The target was a 3-hydroxyacyl-ACP dehydratase from an unclassified Lentisphaerota bacterium, possibly a single domain of it: MSDSFLRNALRQRLRAIAIADDRRSGSLSITFDRAFPGFDGHFAEQSIVPGLCFIQLAVILAEEIRSQPTRLAEIIRLKSLKPIQPEESVNLALTRRNGRWQAVTTTPAGETVCQLLFTVKDA

The starting binder was a 116-residue nanobody: EVQLVESGGGLVQAGGSLRLSCAASGSLSSAFMVGWYRQAPGKQRVVVASITSNGYTYYSNSVKGRFTISRDNAKNTVYLQMNSLKPEDTAVYYCWLRYFGLKKYWGQGTQVTVSS

A model of the two together, with the target as the first chain:
Amino acid sequence: MSDSFLRNALRQRLRAIAIADDRRSGSLSITFDRAFPGFDGHFAEQSIVPGLCFIQLAVILAEEIRSQPTRLAEIIRLKSLKPIQPEESVNLALTRRNGRWQAVTTTPAGETVCQLLFTVKDA
Amino acid sequence: EVQLVESGGGLVQAGGSLRLSCAASGSLSSAFMVGWYRQAPGKQRVVVASITSNGYTYYSNSVKGRFTISRDNAKNTVYLQMNSLKPEDTAVYYCWLRYFGLKKYWGQGTQVTVSS
Repeated sequence: MSDSFLRNALRQRLRAIAIADDRRSGSLSITFDRAFPGFDGHFAEQSIVPGLCFIQLAVILAEEIRSQPTRLAEIIRLKSLKPIQPEESVNLALTRRNGRWQAVTTTPAGETVCQLLFTVKDA
Repeated sequence: EVQLVESGGGLVQAGGSLRLSCAASGSLSSAFMVGWYRQAPGKQRVVVASITSNGYTYYSNSVKGRFTISRDNAKNTVYLQMNSLKPEDTAVYYCWLRYFGLKKYWGQGTQVTVSS
């Protein structure tokens, strides 16, 4: 599955998105229905959202905050804490500071799913 | 350091209503998520409701349709409107808040007791 295809599948599933007035932070919410293409392929015996989906969501939100085409430059730190299964939802919080982006993905109950520190560049 | 103070708890008959408030010392408009947990005697603390900065609301199945979470950023206050209360809603209700960092902040809790 291409990165463009995955990004489009993620965008189609966004439940909500908001960007702070100062454009230094934002959040999004998404539900991974059973038809989500990210469940296909090499994970036939495992029904969890691939970790790269949370990276792509963070880049999507960074693109919205930046209002310009954006791609991942570097992953500085990634910590995966809780798997997400089909029909589950997550919320993602993103903030920028000193040229870096910090993303925290949580369950609707506020439990941490994924922590990501990264940089982006123009696409 | 953020302080959260819950209020509005009390004793109410089954079928009644209560409105919980949670006053935050820090800016609520800057919060990523705010919500309510509850803890019944002898049980683990479980989620009741949450609302994100993008307006996405979540309710546990046990309260959906009866409880409504809201926030008033100007008053720095989160509310939980609880209608059609049942004895199983008896618990200590905790407000919590999460900014865009990793730390969660908790209130001290307010007791809700629903008599049959």

The site was a β-sheet face of the target, including R15 to A18, S25 to S29, N91 to T95 and V104, together with the loop from T107 to T112. The nanobody's CDRs covered the strands, while binder residues such as V47, S50, W96 and R98 met the loop. Numbering is sequential along each chain and follows no antibody scheme.

All structures and outcomes here were computed, not measured in an assay. Each variant was compared with the parent sequence, meaning the best design up to that point.

## Variant 1: F32L and S53V

The takeaway for F32L with S53V was that predicted binding deteriorated. In CDR1, F32 had rested against target S27, N91, L92 and A93, whereas leucine reached A93 and V104. In CDR2, valine lacked the hydroxyl of S53, and the hydrogen bond to target S27 disappeared. Binder N54 also lost its bond to target S29. Either edit could have been responsible, and neither was kept.

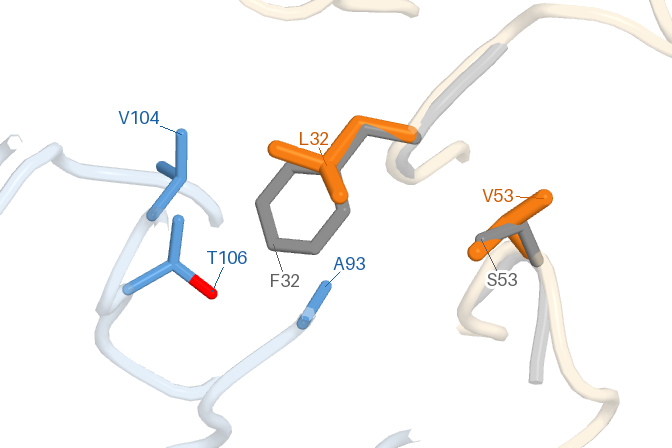
F32L and S53V near target A93, V104 and T106, with the old binder laid onto the new pose, old side chains gray, new ones orange and target residues blue. These views use one predicted model apiece and draw its polar contacts as dashes; only those that persist from model to model count as bonds in the text.

## Variant 2: R98K

Where R98K was made, predicted affinity fell sharply. R98, in CDR3, had hydrogen-bonded to target T112 and the backbone of G110. With lysine, the binder could not be placed reliably. Lysine keeps the charge but is shorter and lacks the flat guanidinium group, so positive charge alone was apparently not what this spot needed.

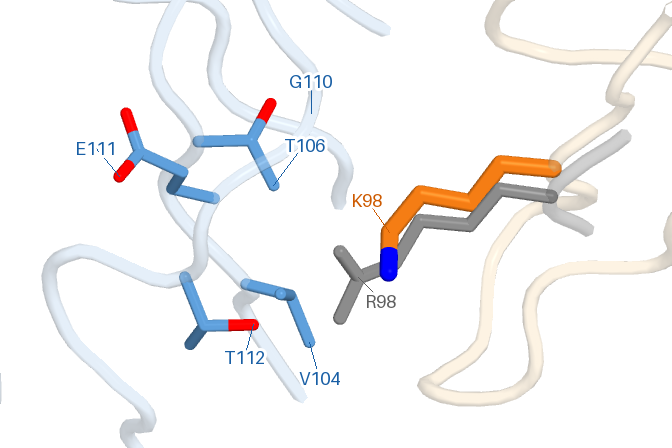
R98K beside target G110, E111 and T112.

## Variant 3: W96L

The W96L variant was predicted to leave the binder much less able to bind the target. W96, at the base of CDR3, had lain against target A109 and G110, and leucine gave no dependable complex. Such small target residues leave the loop backbone exposed, and a broad indole ring probably covered it better than leucine could.

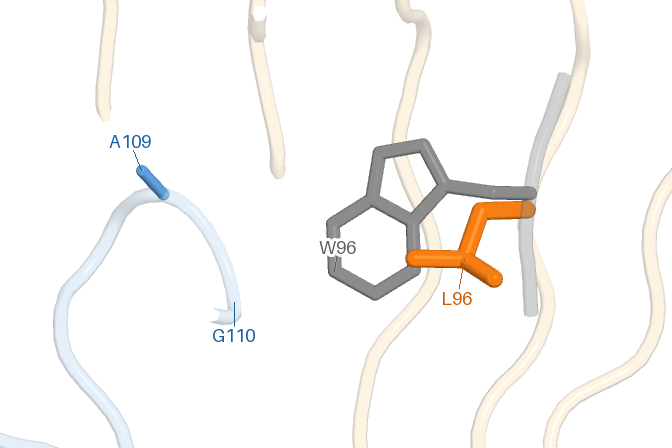
W96L next to target A109 and G110.

## Variant 4: T57I

Per the model, T57I probably enhanced recognition of the target. Neither threonine nor isoleucine at this CDR2 position touched the target consistently, so contacts did not explain the gain. An indirect effect on the flanking binder residues Y56 and Y58 was one possibility. T57I entered the parent sequence.

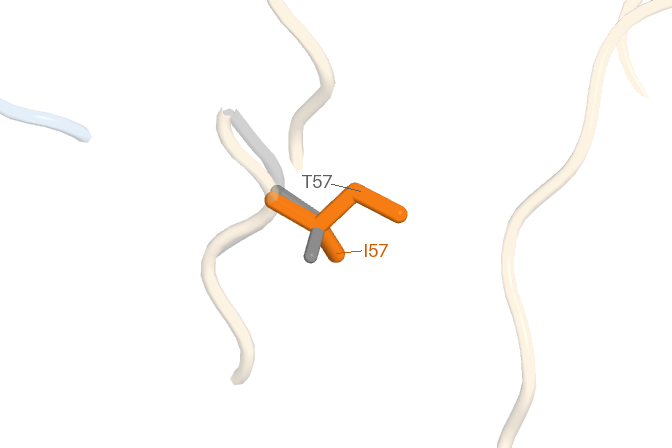
T57I, with no target residue close enough to be drawn.

## Variant 5: N54R

Carrying N54R, the modelled complex appeared far less stable than that of the parent sequence. N54, in CDR2, had fitted against target A16, I17 and A18 while hydrogen-bonding to S27 and S29. No trustworthy arrangement emerged with arginine. A compact amide suits closely spaced serine hydroxyls, and a long, charged side chain probably could not fit the same space.

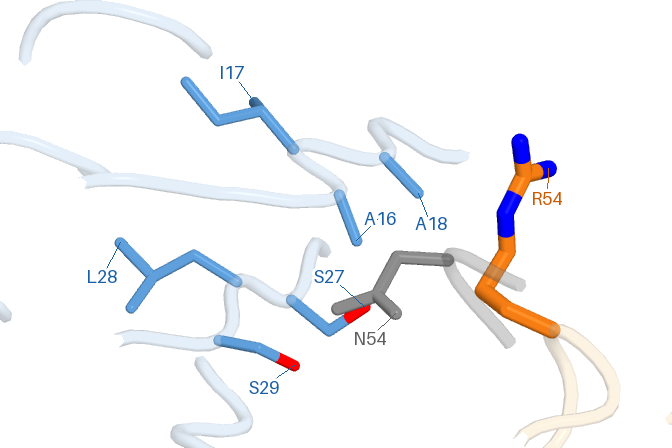
N54R among target A16, I17, A18, S27 and S29.

## Variant 6: F32Y and N54I

For F32Y with N54I, the upshot was a steep drop in predicted binding. The binder's placement became uncertain, leaving no new contacts to read. Tyrosine added a hydroxyl to the ring lying over target N91 to A93, while isoleucine removed the amide that had bonded to target S27 and S29. Both were plausible costs, but the pairing did not separate them.

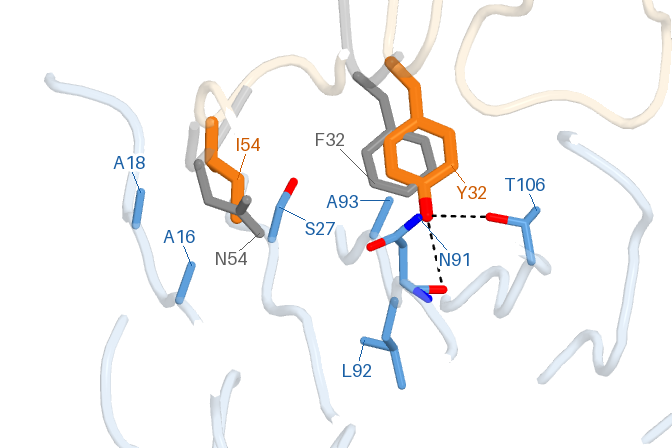
F32Y and N54I with target A16, A18, S27, N91 and A93.

## Variant 7: L102Q

With L102Q in place, computed affinity slipped. The CDR3 leucine had touched target V104 and Q115, but glutamine found no lasting partner. Binder F32 also moved off target S27, N91 and L92 toward T106. A polar amide was probably a poor replacement for leucine against a valine, and new contacts from binder F100 did not make up the difference.

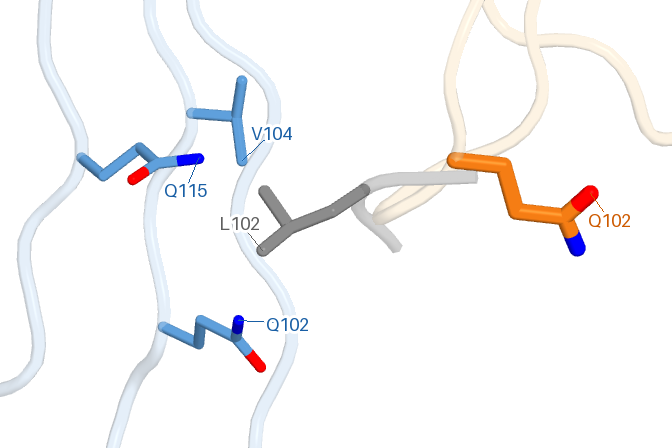
Binder edit L102Q near target Q102, V104 and Q115.

## Variant 8: Y56D

The Y56D variant was expected to bind the target less well. The CDR2 tyrosine had leaned on target R15 and S29. Aspartate formed a hydrogen bond to S29 but gave up the packing, and binder M33, T52 and N54 lost contact with target P108, N91 and I17, respectively. The ring's surface seemed to be worth more than the new polar bond.

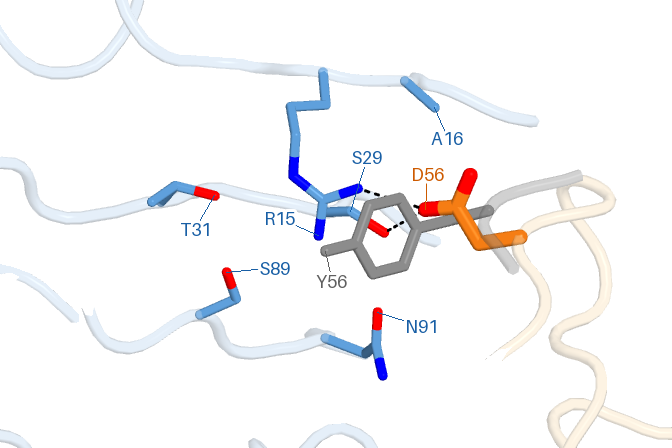
Y56D near target R15, S29 and N91.

## Variant 9: G101Y

According to the model, G101Y probably left recognition of the target intact. The CDR3 glycine had made no persistent contact, whereas tyrosine reached target Q102, A103, V104 and Q115 and bonded to the A103 backbone. Meanwhile, binder F100 shifted off target S25 and G26, and binder L102 left target V104. Gains and losses may have cancelled, and the parent sequence kept glycine.

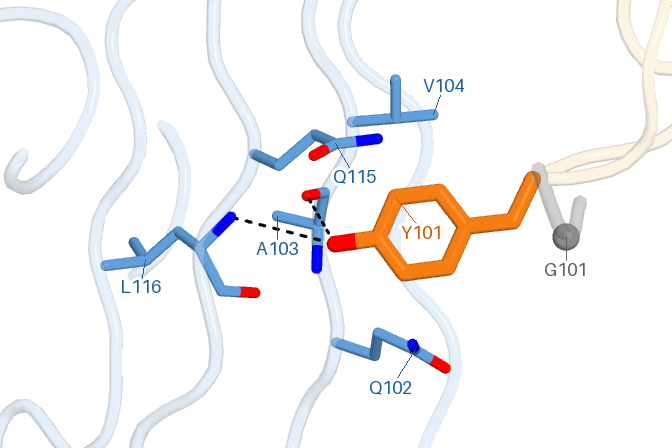
G101Y alongside target Q102, A103, V104 and Q115.

## Variant 10: R98K

Carrying R98K, now on the T57I background, the predicted complex looked far less stable than that of the parent sequence. Arginine's bonds to target G110 and T112 again gave way to an unresolved binding mode. The repeat reinforced the view that lysine suited this loop poorly, however conservative the swap looked.

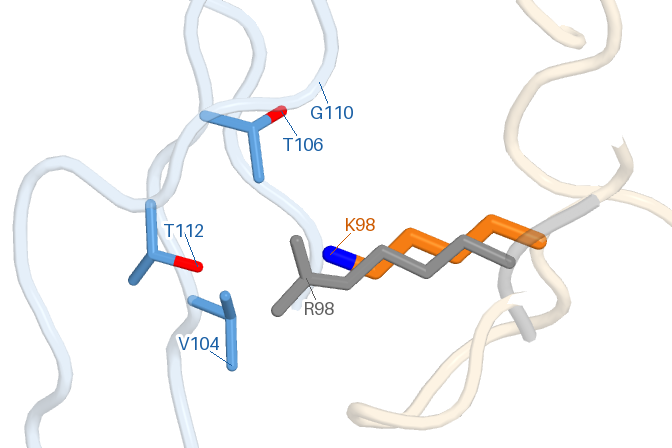
R98K near target V104, T106, G110 and T112.

## Variant 11: T52I and S53P

The takeaway for T52I with S53P was that modelled binding deteriorated badly. Isoleucine kept threonine's contact with target N91, but proline lost serine's hydrogen bond to target S27, and binder N54 lost its own bond to S27 too. Proline removes a hydroxyl and restricts the backbone, so it may have distorted the CDR2 turn, although it was not tested alone.

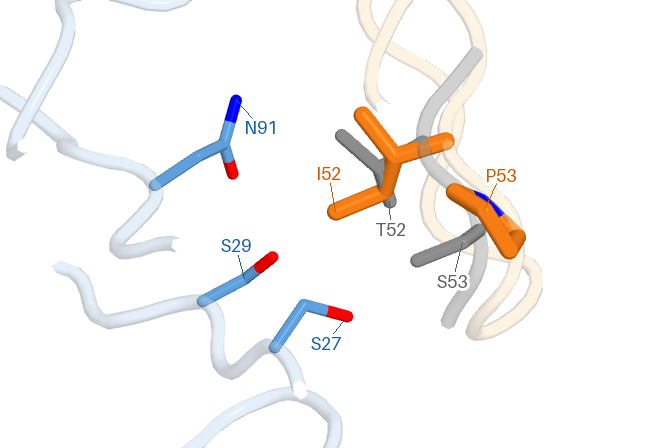
T52I and S53P facing target S27, S29 and N91.

## Variant 12: T52V

Where T52V was made, predicted affinity climbed substantially. Valine sat against target N91 as threonine had, and binder N54 gained a backbone hydrogen bond with target S27. Replacing a hydroxyl with a methyl changes polarity while barely changing shape, which may have let the CDR2 turn settle more snugly on the sheet. T52V joined T57I in the parent sequence.

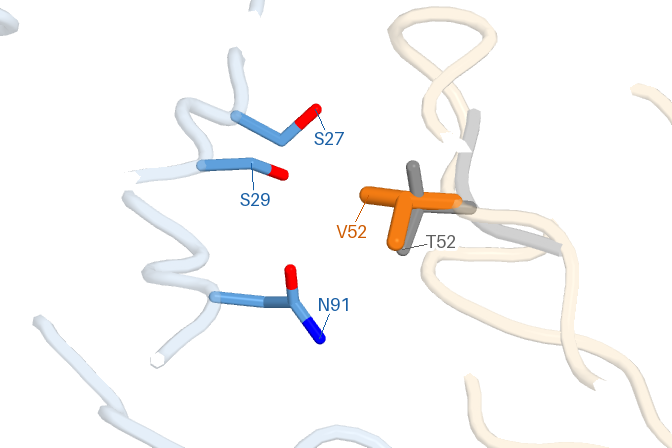
T52V facing target S27, S29 and N91.

## Variant 13: Y56H

The Y56H variant was predicted to be far less able to bind the target. Histidine lost tyrosine's hold on target R15 and S29 and found no regular replacement. Binder M33 also left target N91 and P108 for T106, and binder F32 lost target L92. A smaller, more polar ring was apparently not enough here.

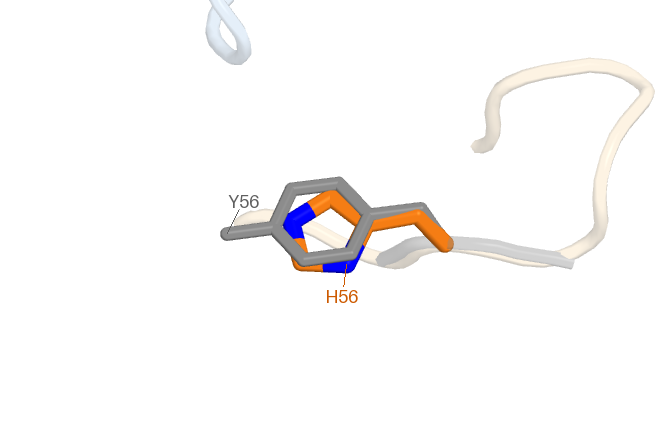
Y56H, with the old binder laid onto the new pose and no target residue near enough to be drawn.

## Variant 14: Y56E

Per the model, Y56E probably impaired recognition severely. Glutamate traded tyrosine's packing for a salt bridge with target R15, while binder M33 lost target N91 and P108, and binder Y37 lost target A109. As with aspartate, an attractive polar interaction seemed unable to replace the large ring, which may have helped seat the surrounding interface.

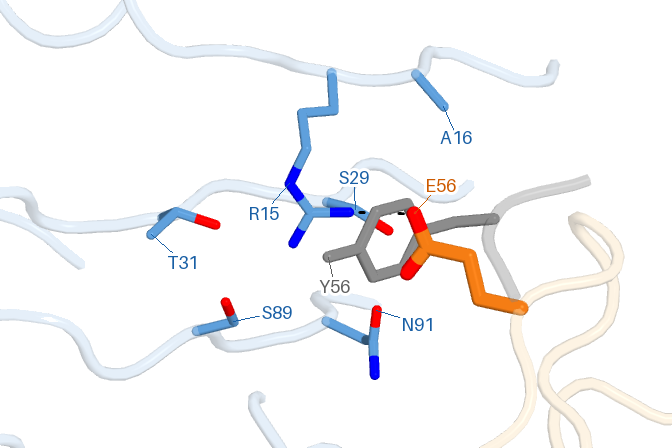
Y56E near target R15, S29 and N91.

## Variant 15: L102F

With L102F, the computed complex appeared less stable than that of the parent sequence. Phenylalanine kept contact with target Q115 and reached target Q102 and L116, but it lost V104. Binder F32 and M33 also shed contacts. Both replacements for this leucine gave up target V104, suggesting that fit mattered as well as hydrophobicity.

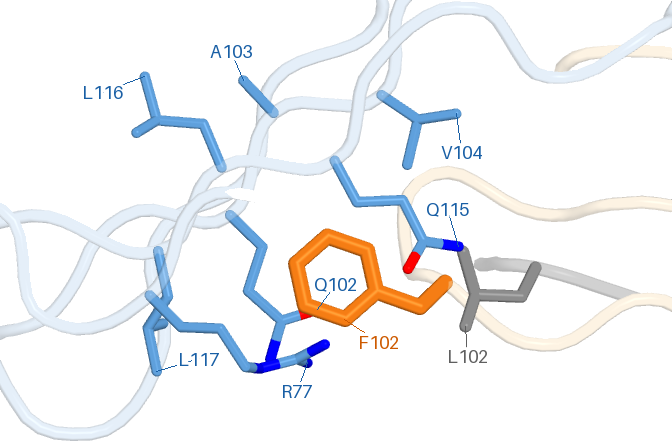
Binder edit L102F beside target Q102, V104, Q115 and L116.

## Variant 16: Y58V

For Y58V, the upshot was weaker predicted binding. Both tyrosine and valine at this CDR2 position touched target P108, so the contact pattern did not explain the decline. Aromatic rings often stack well on proline, and valine may simply have covered less of it.

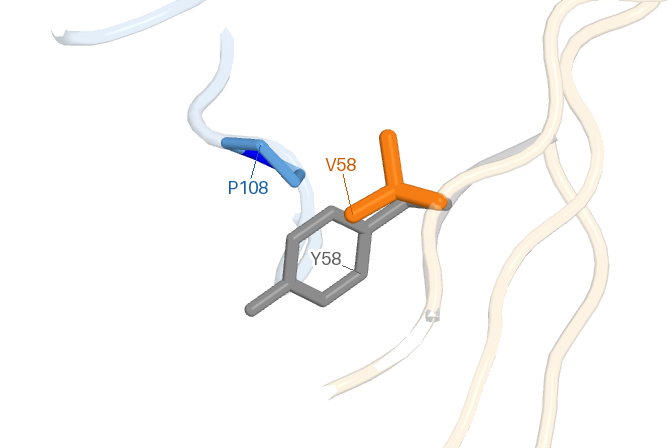
Y58V against target P108.

## Variant 17: V52I and F100V

Where V52I and F100V were made together, predicted affinity was roughly preserved. Isoleucine still met target N91. In CDR3, F100 had spanned target S25, G26, A93 and T95, whereas valine reached only A93. Binder F32 picked up target V104 and T106, which may have compensated. The separate effects of the edits remained unknown, and neither was carried forward.

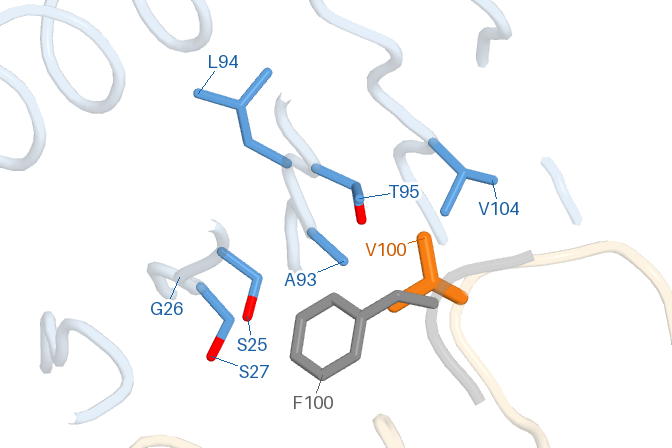
F100V over target S25, G26, A93 and T95.

## Variant 18: A31V and R98I

The variant with A31V and R98I was predicted to leave the binder better able to bind the target. Position 31, in CDR1, had no sustained target contact before or after. I98 gave up arginine's hydrogen bonds and rested against target G110, while binder F32 gained target T106 and binder F100 gained target S27.

Arginine's bonds were therefore dispensable in this background. A branched nonpolar side chain may have fitted the loop where flexible, charged lysine did not, although neither edit could be credited alone. Both were kept.

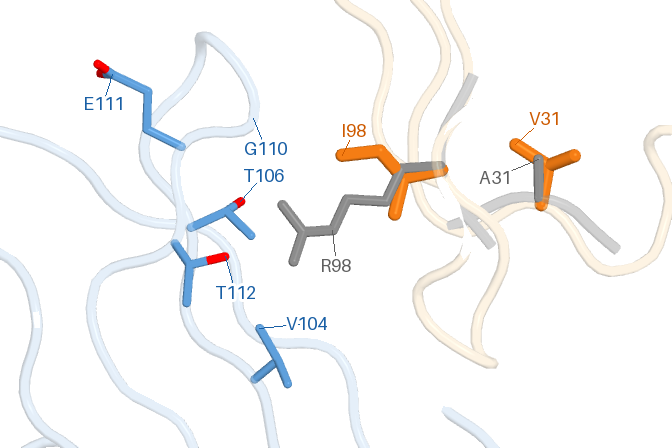
R98I and A31V, with target T106, G110 and T112.

## What the predictions favored

The best design overall carried A31V, T52V, T57I and R98I: EVQLVESGGGLVQAGGSLRLSCAASGSLSSVFMVGWYRQAPGKQRVVVASIVSNGYIYYSNSVKGRFTISRDNAKNTVYLQMNSLKPEDTAVYYCWLIYFGLKKYWGQGTQVTVSS

Its interface was modelled with confidence, and its predicted binding was far better than that of the starting nanobody.

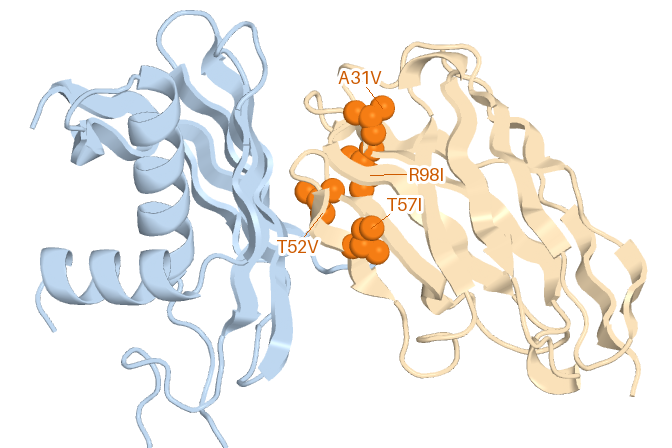
The whole final complex, with the target pale blue, the binder pale orange and the side chains that differ from the start as orange spheres.

On the target's sheet, the predictions favored a compact CDR2 turn, with valine at binder position 52 against target N91 and small polar S53 and N54 bonding to the exposed serines. Around that turn they favored aromatic binder residues: F32 over target N91 to A93, Y56 on target R15 and S29, and Y58 on target P108. Leucine was preferred at binder position 102, beside target V104, and isoleucine at 57 helped without direct contact.

At the target's loop, the favored binder kept the broad W96 ring, with M33 and V47 packing nearby and S50 and K104 bonding to the target backbone. Position 98 did best as isoleucine, tested only together with V31. Binder positions 100 and 101 looked more tolerant, though valine at 100 was seen only alongside V52I.

The predictions argued against lysine at binder position 98, leucine at 96, arginine at 54, valine at 58, acids or histidine at 56, and glutamine or phenylalanine at 102. They also disfavored the paired edits that removed the polar side chain of S53 or N54. Overall, they favored modest nonpolar changes that left the aromatic packing and the CDR2 hydrogen bonds in place.